The binder covered one face of a helix, the neighbouring edge of a β-sheet and the C-terminal tail of its target, a DUF2007 domain-containing protein from Bacteroidota. This surface mixed hydrophobic side chains with exposed backbone and glutamates. All structures and outcomes described here were computed predictions, and none was tested experimentally.

Target sequence: MEKNWVKIYSTTNSYLAEILKDVLLAHGIECVLINKQDSSYLVFGEAELYTHINKAEEALQIIEEENV

Starting antibody Fv: VH: QVQLVQSGAEVKKPGASVKVSCKASGYTFTNYNIHWVRQAPGQGLEWMGYIDAGDGDTKYAQNFQDRVTMTRDTSISTAYMELSRLRSDDTAVYYCARDYPNPALVGVLAYWGQGTTVTVSS VL: DIVMSQSPSSLSASVGDRVTITCKSSQSLLDSDDGVNLLAWYQQKPGKSPKLLIYWASILKSGVPDRFSGSGSGTDFTLTISSLQPEDFATYYCQQSYGDPTFGQGTKLEIK

Backbone model:
């Protein structure tokens, strides 16, 4: 199994991304939030959530259960 | 649980239009794309396009660009696909399908409607 | 459009057999930004809508039996069923999402 970080969620709503990060961490899924909206040269960026590829399906199921 | 429920079968004459509905439930409708895929009898799957249910933005397959219109009504969580100037080779089962709100998962069709049979005959 | 070619077009196998289906794309499906191959596999039984089995070439969708697996990278991909069951009679499609989605022509799997 490759041990790579993959993007499992992207949104313009940075508050939603922070909530989902906290939910994933509460389920024991290590994840990283990268907020590209705060760059001075990336006016239209998104907040992005990353996890290990071997946790991606579990993370996507948890996000699905949040009805988001 | 995610559900996509489509409108019933249609019989049309060549030259007519058809509008198929896809009612979504079990998730936040405006966070996802709805794709449309058709399958002619005995044939494979053909992607027609998608609509972003949130902002209404669309992308159509080149072969359908001049005949297809995809819309949605967020108040009833329903997507629509309208195909105009029908011809006999448009006879197919038309599916709606939902992907993910993530660029690397756009076009990964995790949930499908039951299909709508459209028959075009003279 | 990216052309997807499946092989074989049909095959017959017995319960318990190991089955492989191959899929080739006309260009690489590797997404350099995310490091994943934008390739999915679907199962379709007669009279039913397709069901997602695998995405990103190798990630098994939740609820799919672990006898299904996917491998490959770039342009060459394989779906494997490690021990064929009677309920696996179906047509299998590969699909790319690197560009506008396109599907392979399908592989019809018949159980002897």
């Amino acid at each position: 199994m490759e041990k790579n970080w993959v993007k499992i969620y992207s949104t313009t709503n940075s508050y939603l991304a922070e909530i989902l990060k906290d939910v994933l961490l509460a389920h024991g899924i290590e994840c990283v939030l990268i907020n590209k909206q705060d760059s001075s040269y990336l006016v239209f960026g998104e907040a992005e959530l990353y996890t290990h590829i071997n946790k991606a399906e579990e993370a996507l199921q948890i996000i699905e259960e949040e009805n988001v | 649980q995610v559900q996509l429920v489509q409108s019933g079968a249609e019989v049309k004459k060549p030259g007519a239009s058809v509008k198929v509905s896809c009612k979504a439930s079990g998730y936040t409708f405006t966070n996802y794309n709805i794709h449309w895929v058709r399958q002619a009898p005995g044939q494979g799957l053909e992607w027609m396009g998608y609509i972003d249910a949130g902002d209404g933005d669309t992308k159509y397959a080149q072969n359908f660009q001049d005949r297809v219109t995809m819309t949605r009504d967020t108040s009833i969580s329903t997507a629509y696909m309208e195909l105009s100037r029908l011809r006999s080779d448009d006879t197919a089962v038309y599916y709606c399908a939902r992907d993910y709100p993530n660029p690397a998962l756009v076009g990964v069709l995790a949930y499908w409607g039951q299909g709508t049979t459209v028959t075009v005959s003279s | 459009d990216i052309v997807m070619s499946q092989s074989p077009s049909s095959l017959s196998a017995s319960v318990g057999d190991r089955v492989t289906i191959t899929c080739k794309s006309s260009q690489s499906l590797l997404d350099s930004d995310d490091g994943v191959n934008l390739l999915a596999w679907y199962q379709q039984k007669p009279g039913k809508s397709p069901k997602l089995l695998i995405y990103w070439a190798s990630i098994l969708k939740s609820g799919v039996p672990d006898r299904f697996s996917g491998s490959g990278s770039g342009t060459d991909f394989t779906l494997t069923i490690s021990s064929l069951q009677p309920e696996d009679f179906a047509t299998y499609y590969c699909q790319q999402s690197y560009g506008d989605p396109t599907f392979g022509q399908g592989t019809k799997l018949e159980i002897k």

Numbering runs sequentially along each chain and follows no antibody scheme. Binder residues are marked VH or VL, and unmarked residues belong to the target. Each variant was built on and compared with the reference, the best design up to that point, which was initially the starting Fv.

VL L60→Y was expected to leave binding about the same. The CDR-L2 leucine only grazed E57, and the larger tyrosine did no more, which suggested that this side chain contributed little to the interface. Elsewhere, VH N31 traded packing against V68 for a hydrogen bond to its backbone. The substitution was not kept.

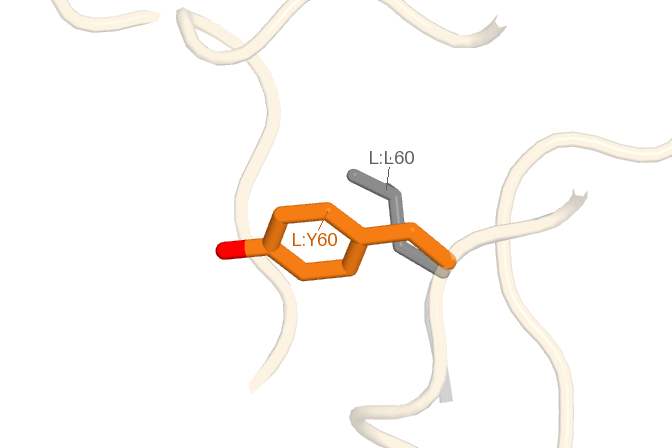
VL L60→Y, with the old side chain gray and the new one orange; target residues, blue in close-ups, were too distant to draw here. In every panel, a dashed line is a polar contact in that particular model; the text counts only contacts that most of the models share.

With VH N102→D, the Fv was expected to be a weaker binder. The CDR-H3 asparagine had hydrogen-bonded to the backbone of I8 and rested against I8 and Y9. Aspartate has a similar shape, but it is charged and lacks the amide hydrogen-bond donor, so it may have suited the strand edge poorly. The variant could not be placed reliably on the target, and the asparagine stayed.

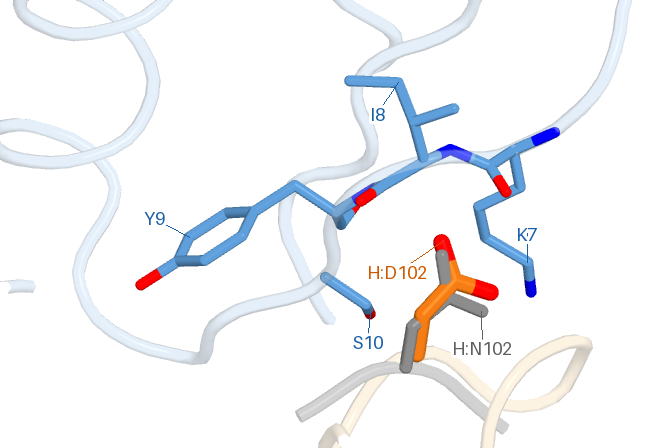
VH N102→D beside K7, I8, Y9 and S10, with the variant laid onto the reference pose.

VH R98→H + VH N102→M was expected to give a much weaker binder. In the reference, VH R98 formed a salt bridge with E64, and VH N102 bonded to the I8 backbone. A shorter, mostly neutral histidine would struggle to replace the first interaction, as would a nonpolar methionine the second. No dependable pose emerged, and the loss could not be divided between the two substitutions.

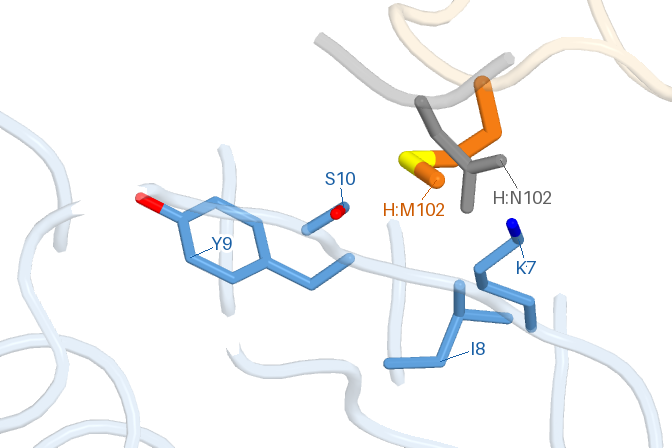
VH N102→M with target residues K7, I8, Y9 and S10.

VH P101→A + VL S32→E was expected to give a stronger binder and became the reference. The CDR-H3 proline had brushed Y9 and S10, whereas the alanine lightly touched L60 on the helix. Neither serine nor glutamate at VL 32 held a steady target contact, and VH N102 lost its hydrogen bond to I8. The contacts therefore did not explain the gain. Removing the proline ring may have let the loop settle differently, but neither substitution was tested alone.

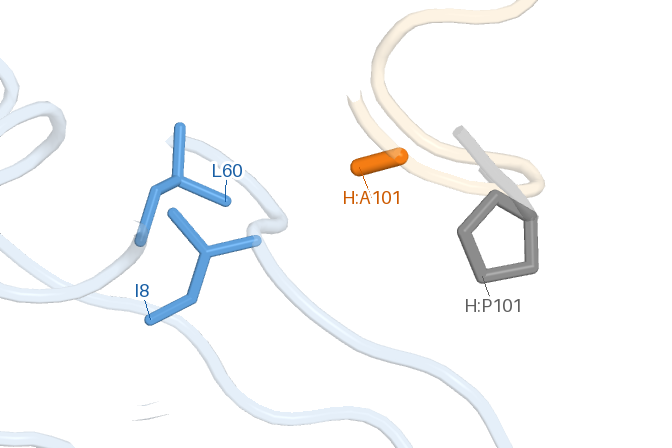
VH P101→A near I8 and L60, with the old binder laid onto the new pose.

A much weaker binder was expected from VL W56→H. The CDR-L2 tryptophan had lain against V6 on the strand, and the histidine variant had no trustworthy pose. Histidine offers a smaller, more polar ring, so the result suggested that this hydrophobic patch needed the broad cover of the indole.

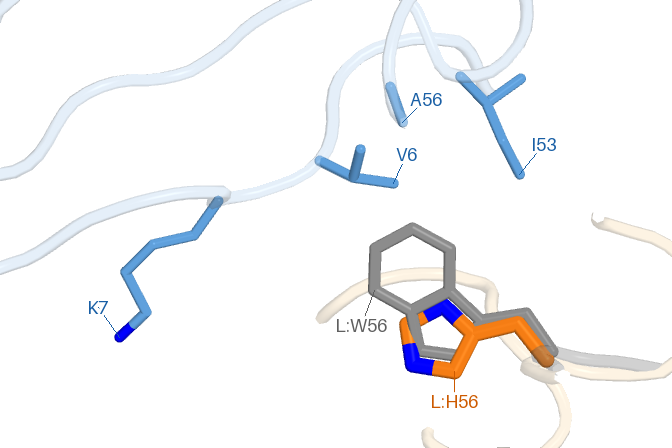
VL W56→H among V6, K7, I53 and A56, with the variant laid onto the reference pose.

The variant VL L30→I + VL W56→L was expected to bind far more weakly than the reference. VL L30 had made no steady target contact, while VL W56 had covered V6. The new contacts could not be read with confidence. Taken with the histidine result, this suggested that hydrophobicity alone could not replace a large, flat ring, although the CDR-L1 substitution may also have contributed.

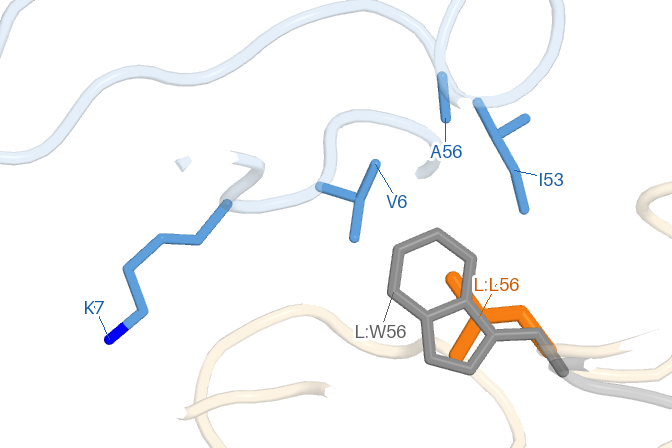
VL W56→L with V6, K7, I53 and A56.

VH N31→D was expected to weaken binding. In the reference, this CDR-H1 asparagine leaned on V68 and hydrogen-bonded to its backbone. Aspartate removed a donor and put negative charge near the end of the target chain, which may have been unfavourable. Because the variant's placement was uncertain, that explanation remained tentative.

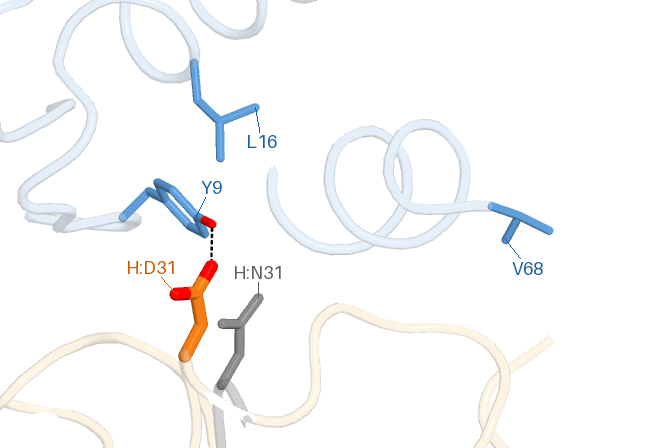
VH N31→D with Y9, L16 and V68.

For VH T28→I + VL I59→D, the expectation was a much weaker binder. VH T28 had only skimmed N67, whereas VL I59 had packed against I53 at the start of the helix. Placing a carboxylate against a hydrocarbon side chain costs hydration without supplying a polar partner, making VL D59 a plausible cause. However, the variant gave no reliable pose, and the two substitutions were not separated.

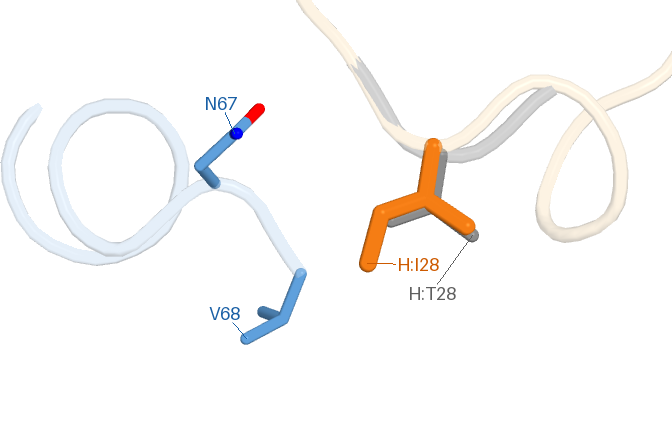
VH T28→I beside N67 and V68, with the variant laid onto the reference pose.

VH N31→D + VL I59→V was expected to bind about as well as the reference and was not carried forward. The aspartate lost the asparagine's contacts with V68, while the valine, also branched and hydrophobic, preserved the packing against I53. Since VH N31→D alone had been unfavourable, the valine may have compensated, though the contacts did not show how. The hydrogen bond from VH N31 was apparently dispensable in this setting.

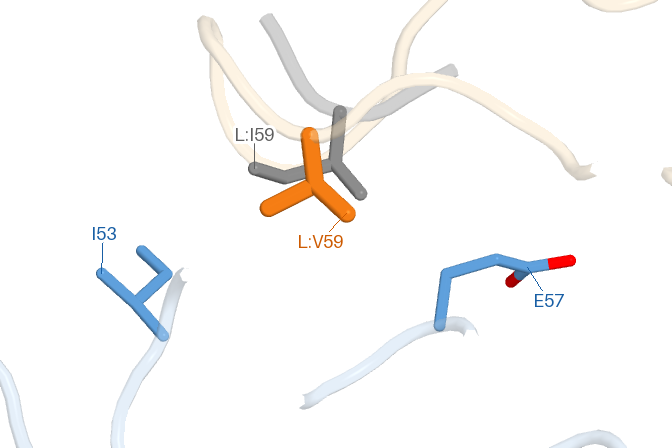
VL I59→V next to I53 and E57.

An Fv carrying VH T28→Y + VL Y55→G was expected to be a weaker binder. The framework residue VL Y55 had hydrogen-bonded to E57 and packed against E57 and L60, and glycine kept none of this. VH Y28 turned a glancing contact with N67 into packing, and VH P103 came to rest on Y9. VL S62 gained a hydrogen bond to Q61 but stopped packing against E57 and Q61. The lost coverage of the helix probably outweighed the additions, although the pair was only assessed together.

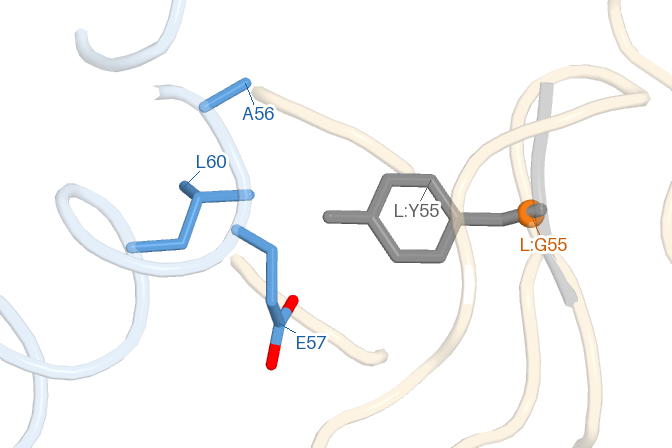
VL Y55→G opposite A56, E57 and L60.

VH T28→Q + VL D34→I was expected to bind more weakly. Both original residues lay at the rim, with VH T28 just reaching N67 and VL D34 just reaching W5 and V6. Such light contacts did not account for the loss, and the variant had no dependable pose. One possibility was that isoleucine suited the polar CDR-L1 loop less well than aspartate.

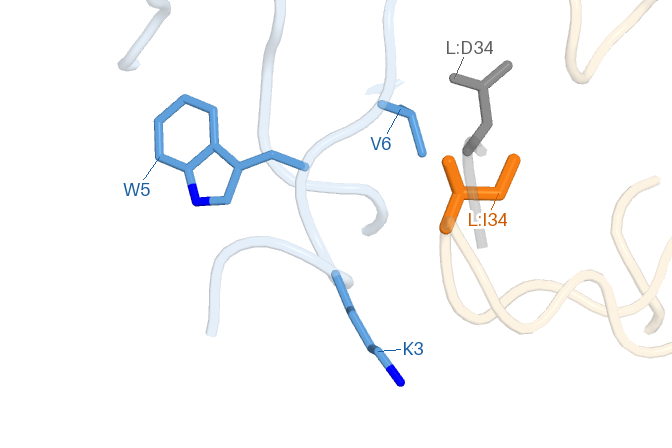
VL D34→I near K3, W5 and V6.

With VH Y111→H, a stronger binder was expected, and the substitution was carried forward. In the reference, the tyrosine at the end of CDR-H3 made only marginal contact with E64. Histidine hydrogen-bonded to that glutamate, and VH A104 gained packing against K7. The smaller ring probably placed a donor at a better distance from the carboxylate.

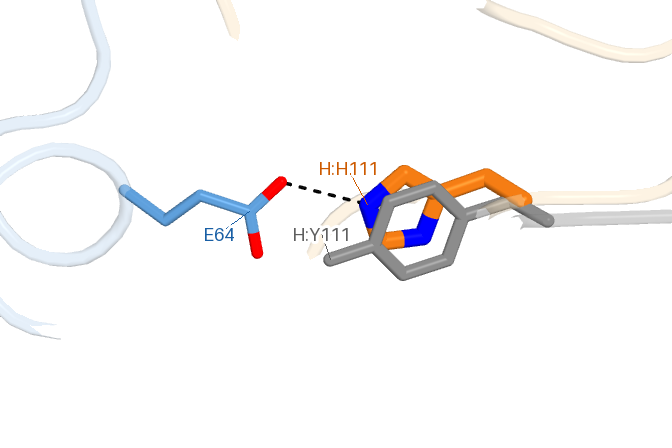
VH Y111→H beside E64.

VH Y100→W + VH N102→D was expected to produce a much weaker binder. By this stage, VH Y100 hydrogen-bonded to E57 and Q61 and packed against E57, L60 and E64, while VH N102 only brushed Y9 and S10. Tryptophan is bulkier and lacks the hydroxyl, so it may have disrupted that fit along the helix. The aspartate had already been unfavourable alone, however, and without a reliable pose the tryptophan's share remained unclear.

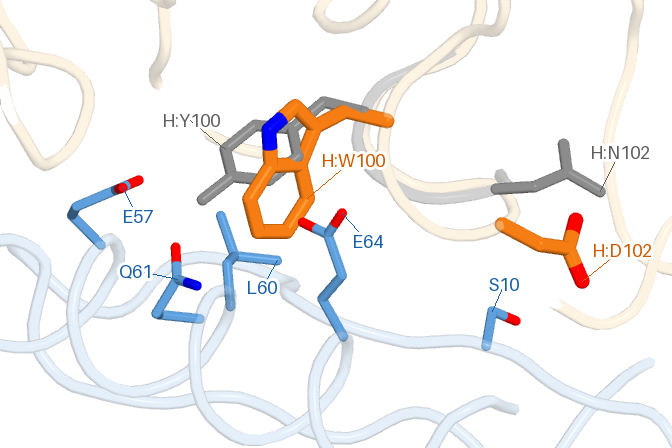
VH Y100→W + VH N102→D with S10, E57, L60, Q61 and E64.

The variant VH P103→G was expected to be a stronger binder and became the reference. Proline had packed against S10, which glycine scarcely touched, so the new interactions came from its neighbours. VH N102 formed a backbone-to-backbone hydrogen bond with S10, and both VH N102 and VH A104 gained packing against Y9. Glycine's flexibility probably let CDR-H3 lie closer along the strand edge. The improvement came despite the loss of the salt bridge between VL K61 and E57.

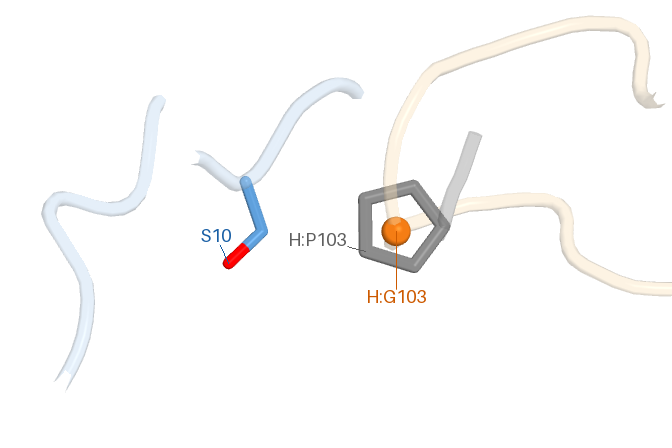
VH P103→G next to S10.

VH A101→Y + VL I59→N was expected to bind much more weakly. The alanine had lightly touched I8, Y9 and L60, and the tyrosine packed against I8 and L60. The asparagine replaced hydrophobic packing on I53 with a hydrogen bond to its backbone. VL Y55 gained a bond to the E57 backbone and the VL K61 salt bridge returned, but VH Y100 lost its packing against E64, as did VH A104 against K7 and I8. The bulky tyrosine may have displaced CDR-H3, or the polar asparagine may have served I53 poorly. Either way, the added polar contacts did not compensate.

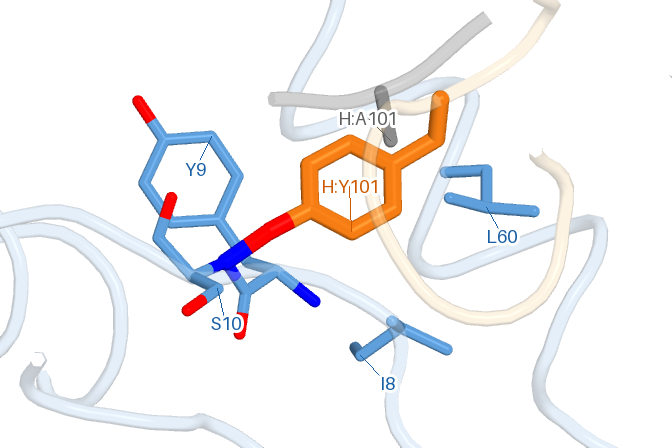
VH A101→Y with I8, Y9, S10 and L60.

The best design overall carried VH P101→A + VH P103→G + VH Y111→H + VL S32→E. It was expected to be a much stronger binder than the starting Fv, and its interface was predicted with moderate confidence.

Final sequence: VH: QVQLVQSGAEVKKPGASVKVSCKASGYTFTNYNIHWVRQAPGQGLEWMGYIDAGDGDTKYAQNFQDRVTMTRDTSISTAYMELSRLRSDDTAVYYCARDYANGALVGVLAHWGQGTTVTVSS VL: DIVMSQSPSSLSASVGDRVTITCKSSQSLLDEDDGVNLLAWYQQKPGKSPKLLIYWASILKSGVPDRFSGSGSGTDFTLTISSLQPEDFATYYCQQSYGDPTFGQGTKLEIK

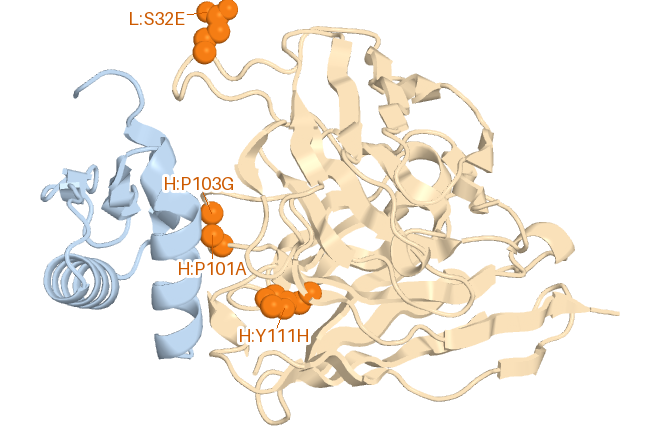
The final complex, with the target pale blue, the binder pale orange and side chains that differ from the start shown as orange spheres.

Along the target's helix, the predictions favoured side chains that covered L60 and offered polar partners to E57, Q61 and E64. Tyrosines at VH 100 and VL 55 combined packing with hydrogen bonding, supported by VH L105 and VL S62. E64 was best served by arginine at VH 98 together with histidine at VH 111. The hydrophobic patch of V6, I53 and A56 favoured tryptophan at VL 56 and a branched aliphatic residue, isoleucine or valine, at VL 59.

Along the strand from K7 to S10, the predictions favoured small residues around VH N102, namely glycine at VH 103 and alanines at VH 101 and VH 104. Of these small residues, only the glycine's benefit was isolated. VH T28 and VH Y32 held the tail through hydrogen bonds to its backbone. The substitutions to avoid were aspartate at VH 102 and smaller replacements for VL W56, with aspartate at VH 31 tolerated only alongside VL V59. Paired variants also argued, less directly, against polar residues at VL 59, extra bulk at VH 100 or VH 101, and removal of the VH R98 or VL Y55 side chain.